# Designing a minibinder for MraZ

The target is the transcriptional regulator MraZ, from the Bacteroidota/Chlorobiota group.

Target sequence: MFNSRYECKVDAKGRLALPAKIKAAIPESNGSELYLRYGDDGCLALYTEVEFKKLYNQINSLSDRDPVLRKIKRSFFDGLVTVELDNAGRFLIPKNFMAFASIEKDAYVIGLGSYVEIWSPEKYENNVVSDQAELSELMDKYLS

Starting binder: ESIPEFFLRNQVEQYRTAYEQLDPNDPDDRELLRRTMRSFVRTFARFFGRKNAEKLKKALQAAQ

Co-folded model of the target and the binder:
């Protein structure tokens, strides 16, 4: 289970070191491969193999015969790359992914249970509910 | 263009980008590039089969 927010740096080559607790939460059976994609709201989403396969199966079930569904498939695969962790827990973020997420030197790494998000700090601050009373009301409304 | 052909072309471009971002004279970066190629091929085989993954492997080797 991935949780918490971590403030991270991206080096000059575009490498980001996963926080130790995020890395430790990756199942040993996964190995060193993770899946990085263009995420919702202009972030990057990072998945284990097991979690990514669930999403892939949904995308792959879309018919190749429908032009609209083909557009969806192409867009999904265009914003997808496999990344490899090194011994220090670093991986390379491709330049087009950095540009998509507006990530330069600073990034927030966010654990969201089954997957991880990587954000520019500015975008992240615009995409959270920081008022705890407001959050409590929203949770009551949607979690019934 | 089929979805596997589209993704193959995309993976070749992603590998070229990684090669440009890293330093081939740095042993750690060379090892990362080697593992990245293996990872791309393995992933492609899982999604599009071994025949398509061999096509990708050849294309990635040619891109170095």
């Amino acid at each position: 289970m991935f949780n918490s927010r971590y403030e991270c740096k991206v080096d000059a080559k575009g490498r980001l070191a996963l926080p130790a607790k995020i890395k430790a939460a990756i199942p040993e059976s996964n190995g060193s491969e993770l899946y990085l994609r263009y995420g919702d709201d202009g972030c990057l989403a990072l998945y284990t193999e097991v979690e990514f396969k669930k999403l892939y199966n949904q995308i792959n079930s879309l018919s190749d015969r429908d032009p609209v569904l083909r557009k969806i498939k192409r867009s999904f695969f265009d914003g997808l790359v496999t990344v490899e962790l090194d011994n220090a827990g670093r991986f390379l973020i491709p330049k087009n992914f950095m540009a998509f997420a507006s990530i330069e030197k600073d990034a927030y790494v966010i654990g969201l249970g089954s997957y991880v998000e990587i954000w520019s700090p500015e975008k992240y601050e615009n995409n959270v509910v920081s008022d705890q009373a407001e959050l409590s009301e929203l949770m009551d409304k949607y979690l019934s | 263009e089929s979805i596997p052909e589209f993704f193959l072309r995309n993976q070749v471009e992603q590998y070229r980008t990684a090669y440009e971002q890293l330093d081939p004279n740095d042993p750690d970066d060379r090892e990362l590039l080697r593992r990245t190629m293996r990872s791309f091929v393995r992933t492609f085989a899982r999604f599009f089969g071994r025949k398509n993954a061999e096509k990708l492997k050849k294309a990635l080797q040619a891109a170095q």

All structures and binding effects here are predicted by computation, not measured in a laboratory.

## Phe7→Leu + Gln21→Lys + Leu22→Gln

Binder Phe7 rests on target Phe77, Gln21 hydrogen-bonds to the backbone of target Lys13, Ile93 and Lys95, and Leu22 touches target Lys13 and Leu92. What do these replacements do to predicted affinity?

They reduce it sharply, and no reliable bound arrangement emerges. Lysine cannot reproduce glutamine's hydrogen bonding, but any of the three could be responsible.

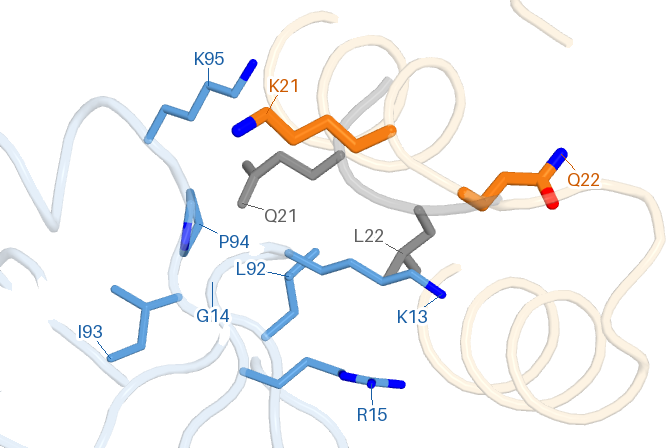
Gln21→Lys and Leu22→Gln, overlaid on the earlier pose near target Lys13 and Leu92–Lys95, with old side chains gray, new ones orange and target residues blue. Dashes in these pictures mark polar contacts in a single prediction; only those that persist from model to model count as bonds in the text.

## Thr17→Ile

Binder Thr17 only grazes target Lys95. Does isoleucine raise, lower or preserve predicted binding?

It raises it greatly, and this design becomes the running best. Ile17 lies against target Pro94 and Asn96. Trading a hydroxyl for more hydrocarbon probably lets it cover surface that threonine leaves exposed.

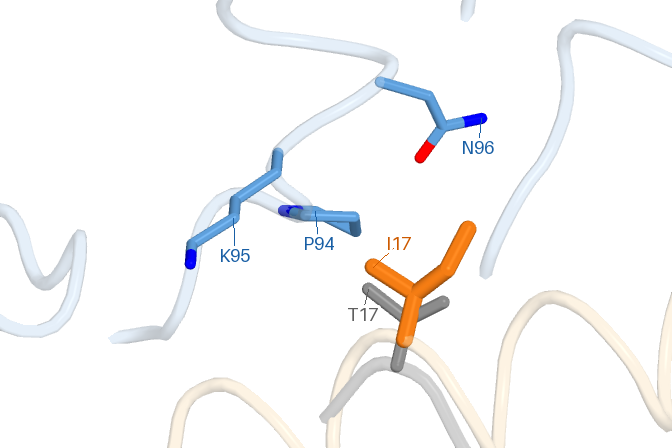
Thr17→Ile beside target Pro94, Lys95 and Asn96.

## Leu32→Val + Arg42→Ala

Binder Leu32 brushes target Glu84 and Leu92, while Arg42 forms a salt bridge with target Glu33. Is this design predicted to bind less well than the running best?

Yes, less well. Neither shorter side chain keeps a lasting hold on the target. The lost charge pair is a plausible cause, though its effect is not isolated.

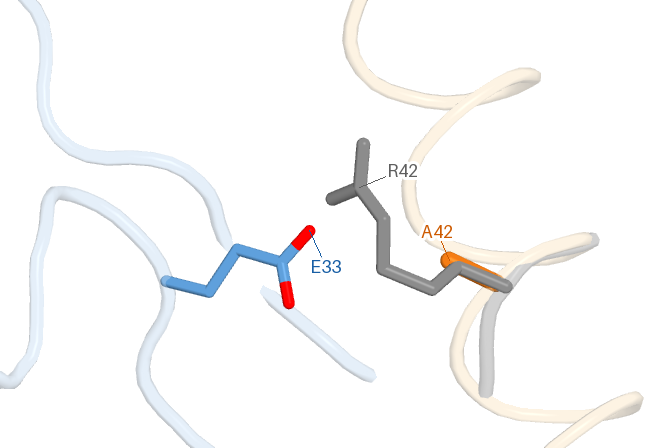
Arg42→Ala beside target Glu33.

## Ser39→Val + Arg46→Lys + Phe47→Leu

Binder Ser39 hydrogen-bonds to target Glu33 and Thr82. Arg46 engages target Tyr35 and Glu49, and Phe47 sits against target Phe52, Tyr56, Phe77 and Leu80. Are these replacements harmful or helpful?

Neither, the prediction suggests, so they are set aside. Val39 packs against target Glu33, Thr82 and Glu84, and Lys46 pairs with Glu33 and Glu49. Leu47 keeps only target Tyr56, adding a hydrogen bond from its own backbone. Gains and losses may cancel.

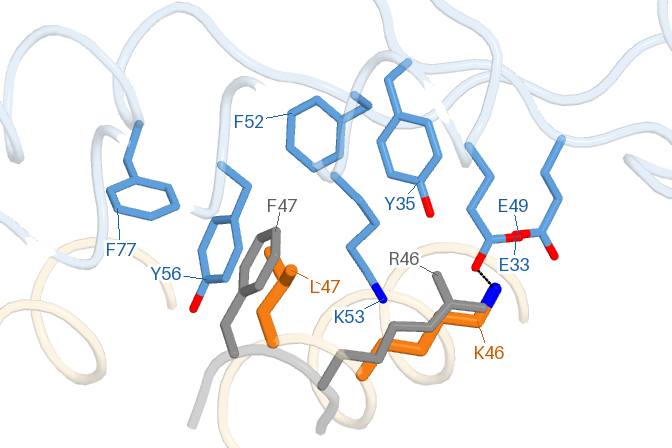
Phe47→Leu and Arg46→Lys near target Glu33, Tyr35, Glu49, Phe52 and Tyr56.

## Gln14→Leu

Binder Gln14, in the first helix, leans on target Val81. What does leucine do to the expected affinity?

It reduces it. Leu14 keeps target Val81 and adds Phe97, so the contacts do not explain the decline. Glutamine's polar tip may suit this spot better.

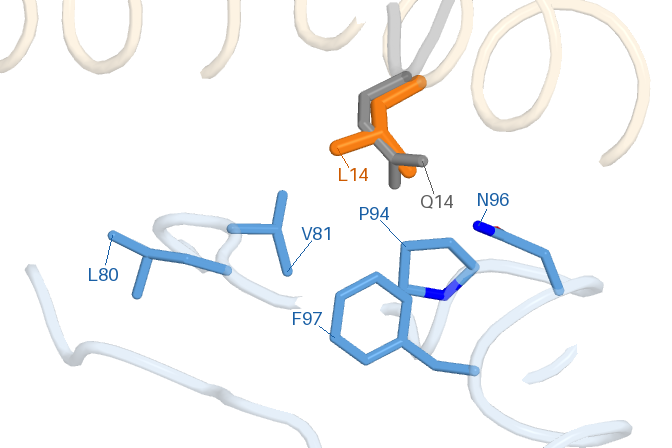
Gln14→Leu near target Val81, Pro94, Asn96 and Phe97.

## Arg35→Ser + Phe47→Leu

Binder Arg35 pairs with target Glu84 and hydrogen-bonds to Ser32 and the Leu85 backbone. Phe47 occupies the aromatic patch around target Tyr56. Do these replacements raise, lower or preserve modelled binding?

They roughly preserve it, and the running best stands. Ser35 scarcely reaches target Glu84, and Leu47 again settles on Tyr56. Arginine's network seems dispensable here, perhaps because water competes for such polar contacts.

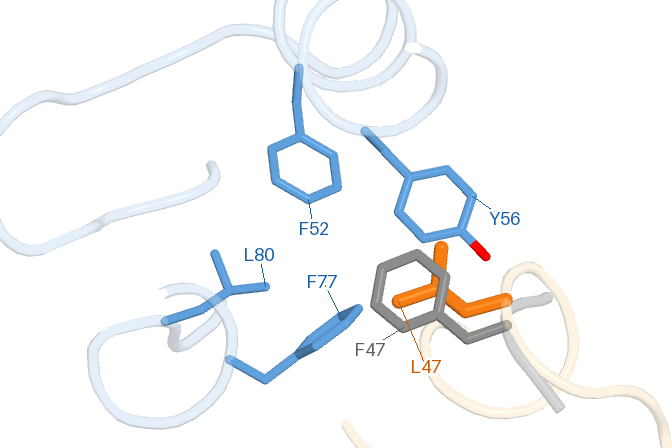
Phe47→Leu beside target Phe52, Tyr56, Phe77 and Leu80.

## Ala18→Pro

Binder Ala18, within the first helix, makes faint contact with target Leu92. Is the proline design predicted to bind less well than the running best?

Yes, far less well. The faint contact remains, but binder Ile3 loses target Phe77 and binder Phe6 loses target Asp78. Proline lacks the backbone hydrogen a helix needs, so distortion could explain these distant losses.

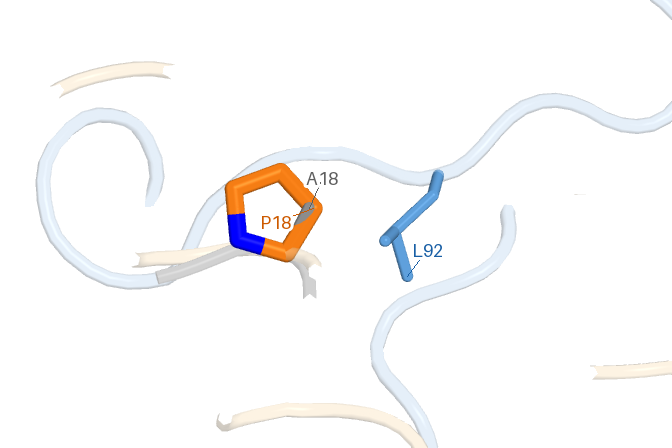
Ala18→Pro beside target Leu92.

## Ala18→Val + Arg46→Lys + Phe47→Leu

Binder Ala18 skims target Leu92, Arg46 holds target Tyr35 and Glu49, and Phe47 contacts the patch around target Tyr56. Is this combination harmful or helpful?

Helpful, by prediction, and all three carry forward. Val18 meets target Pro94, which binder Ile17 releases, while binder Gln14 gains target Pro94 and Phe97. Lys46 retains target Glu49, and Leu47 retains target Tyr56. Better nonpolar packing around Pro94 may contribute, but Val18 is never tested alone.

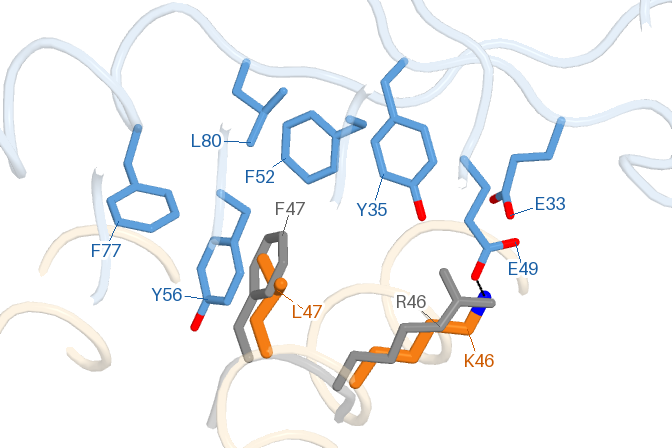
Phe47→Leu and Arg46→Lys near target Tyr35, Glu49, Phe52 and Tyr56.

## Ile3→Met + Asp29→Leu

Binder Ile3 nestles against target Lys73 and Phe77, and Asp29 forms a salt bridge with target Lys13. What happens to computed affinity?

It falls steeply. Met3 trades target Phe77 for Arg74, and Leu29 touches Lys13 without balancing its charge. Binder Phe6 and Asn10 also lose contacts with target Asp78. Either a shifted helix or the missing salt bridge could be costly.

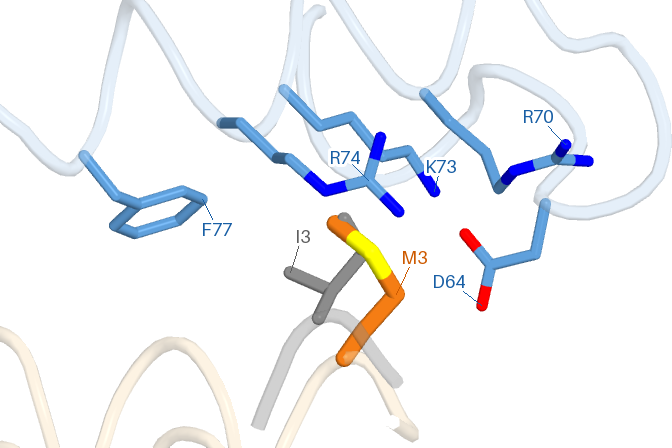
Ile3→Met near target Lys73, Arg74 and Phe77.

## Asn10→Tyr + Ile17→Gln

Binder Asn10 hydrogen-bonds to target Asp78, and Ile17 rests on target Asn96. Do these replacements raise, lower or preserve predicted binding?

They lower it substantially. Tyr10 touches target Asp78 without hydrogen bonding, Gln17 hardly meets the target, and binder Gln14 loses its packing. Tyrosine's bulk, glutamine's polarity or both may unseat the helix.

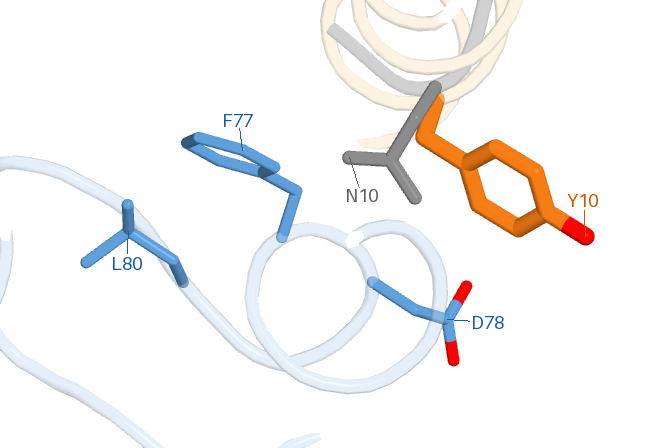
Asn10→Tyr beside target Phe77, Asp78 and Leu80.

## Asn10→Val + Ser39→Val

Both binder residues make hydrogen bonds, Asn10 to target Asp78 and Ser39 to target Glu33 and Thr82. Is this design expected to bind less well than the running best?

No, it is expected to bind better, and both valines are kept. Val10 packs against target Asp78, Val39 against Glu33, Thr82 and Glu84, and binder Phe7 gains target Leu80. Compact nonpolar groups may fit well while being cheaper to pull out of water. Neither can take sole credit.

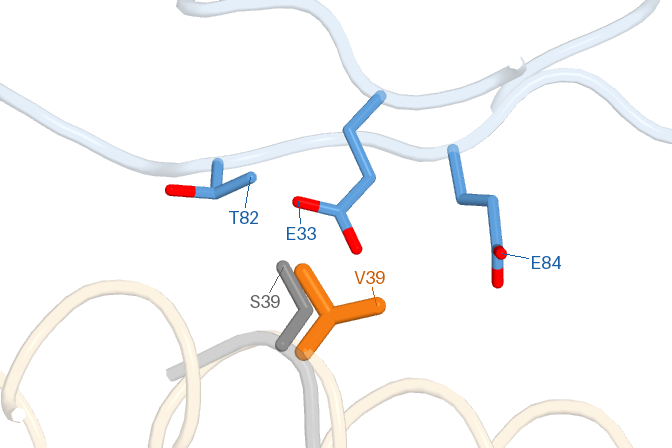
Ser39→Val beside target Glu33, Thr82 and Glu84.

## Thr43→Gly

Binder Thr43, in the second helix, hydrogen-bonds to target Thr82. Is removing its side chain harmful or helpful?

Neither, in the model, and threonine stays. The hydrogen bond disappears, but binder Arg38 gains a salt bridge with target Glu84 and binder Val39 reaches target Val83, possibly compensating.

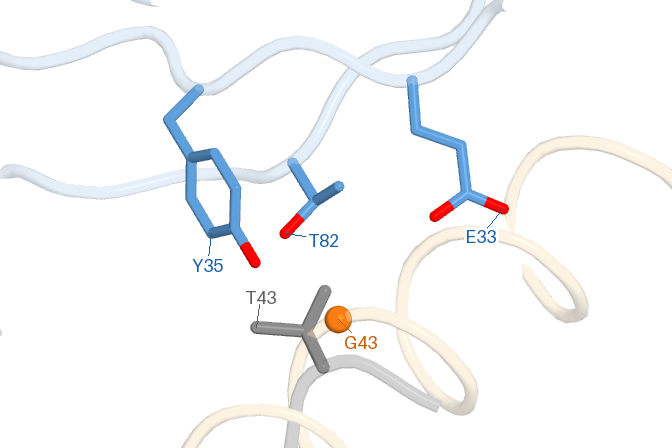
Thr43→Gly near target Glu33, Tyr35 and Thr82.

## Asp28→Glu

Binder Asp28 has no persistent contact with the target. What does the longer acid do to predicted affinity?

It leaves it about the same and is not adopted. Glu28 reaches target Arg15 and Arg90, but these salt bridges may barely repay the cost of immobilizing flexible side chains.

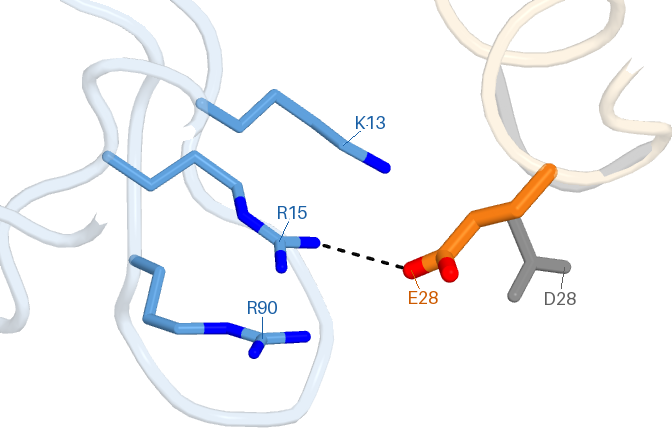
Asp28→Glu near target Lys13, Arg15 and Arg90.

## Gln21→Arg + Leu22→Ala

Binder Gln21 hydrogen-bonds to the backbone of target Lys13, Ile93 and Lys95, and both it and Leu22 touch target Leu92. Do these replacements raise, lower or preserve computed binding?

They lower it dramatically. Arg21 bonds only to the target Ala12 backbone, Ala22 loses contact, and binder Gln14 and Val18 leave target Pro94. Glutamine's amide both donates and accepts hydrogen bonds, whereas arginine and lysine side chains only donate. That fits both designs altering position 21, though each also removes Leu22.

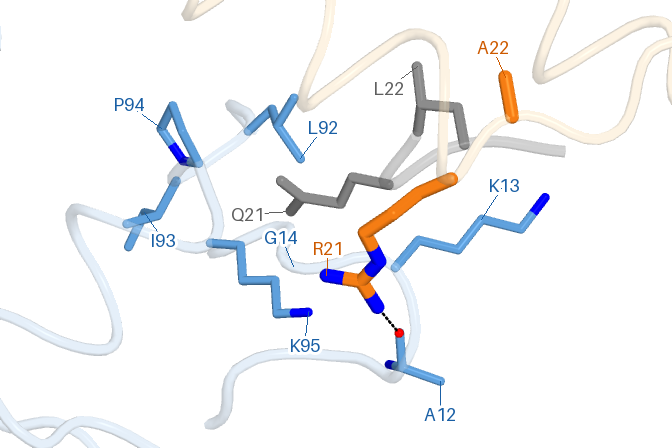
Gln21→Arg and Leu22→Ala near target Ala12, Lys13 and Leu92–Lys95.

## Phe40→Val + Arg42→Ala

Binder Phe40 covers target Val81, and Arg42 pairs with target Glu33. Is this design predicted to bind less well than the running best?

Yes, by a wide margin. Val40 only brushes target Thr82, and Ala42 cannot form the salt bridge. Both designs containing Ala42 decline, which hints that arginine matters, while losing the phenylalanine ring may also leave a gap.

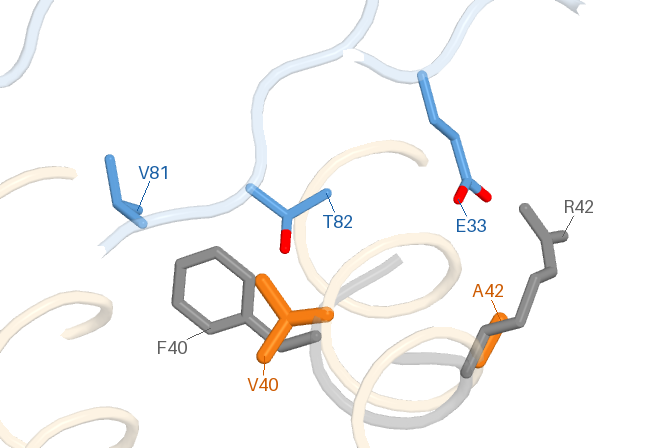
Arg42→Ala and Phe40→Val near target Glu33, Val81 and Thr82.

## Ile17→Leu + Leu47→Asn

Binder Ile17 touches target Asn96, while Leu47 lies on target Tyr56 and hydrogen-bonds to it through its own backbone. Are these replacements harmful or helpful?

Harmful, according to the prediction. Both keep their packing partners, but position 47 loses its hydrogen bond and binder Gln21 loses target Leu92. Polar asparagine may suit the aromatic patch poorly, or leucine's different branching may fit position 17 less snugly.

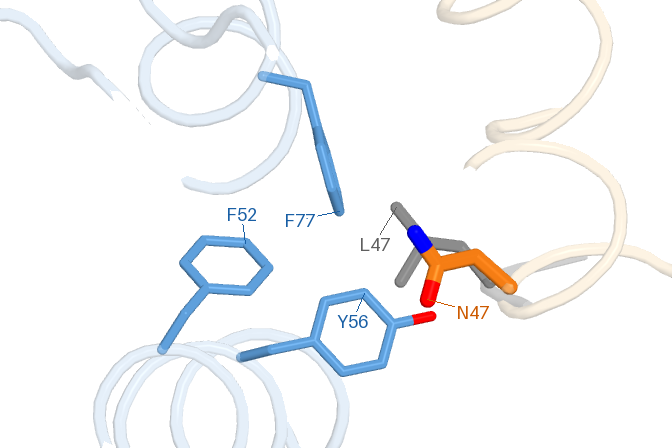
Leu47→Asn beside target Phe52, Tyr56 and Phe77.

## The best design

The best design carries Asn10→Val + Thr17→Ile + Ala18→Val + Ser39→Val + Arg46→Lys + Phe47→Leu. It is predicted to bind far better than the start, with a confidently modelled interface.

Final binder: ESIPEFFLRVQVEQYRIVYEQLDPNDPDDRELLRRTMRVFVRTFAKLFGRKNAEKLKKALQAAQ

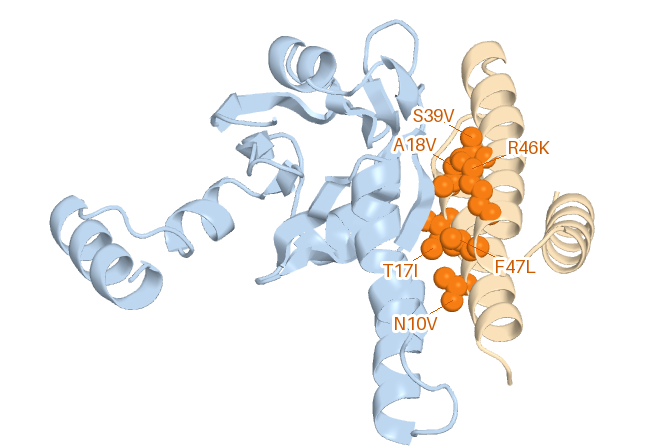
The final complex, with the target pale blue, the binder pale orange and side chains that differ from the start as orange spheres.

## What MraZ wants from a binder

The predictions favor an unbroken first helix with nonpolar side chains toward the target: Ile3 and Phe7 on target Phe77, Val10 on Asp78, Ile17 on Asn96 and Val18 on Pro94. Isoleucine at 17 is the only gain shown in isolation. Glutamine is favored at 14, where it finally hydrogen-bonds to target Asn96, and at 21, where it grips the target backbone while binder Leu22 covers target Leu92.

On the second helix, the predictions favor Val39 against target Thr82, Phe40 against Val81, and leucine or phenylalanine at 47 against Tyr56. Complementary charges accompany this packing: Asp29 for target Lys13, Arg42 for Glu33, and lysine or arginine at 46 for Glu49. Binder positions 28, 35 and 43 appear more forgiving.

The predictions argue against proline at 18 and leucine at 14. With less certainty, because these replacements come in groups, they also disfavor a bulky ring at 10, polar residues at 17 or 47, a positive charge at 21, smaller side chains at 22 or 40, and removing the charges at 29 or 42.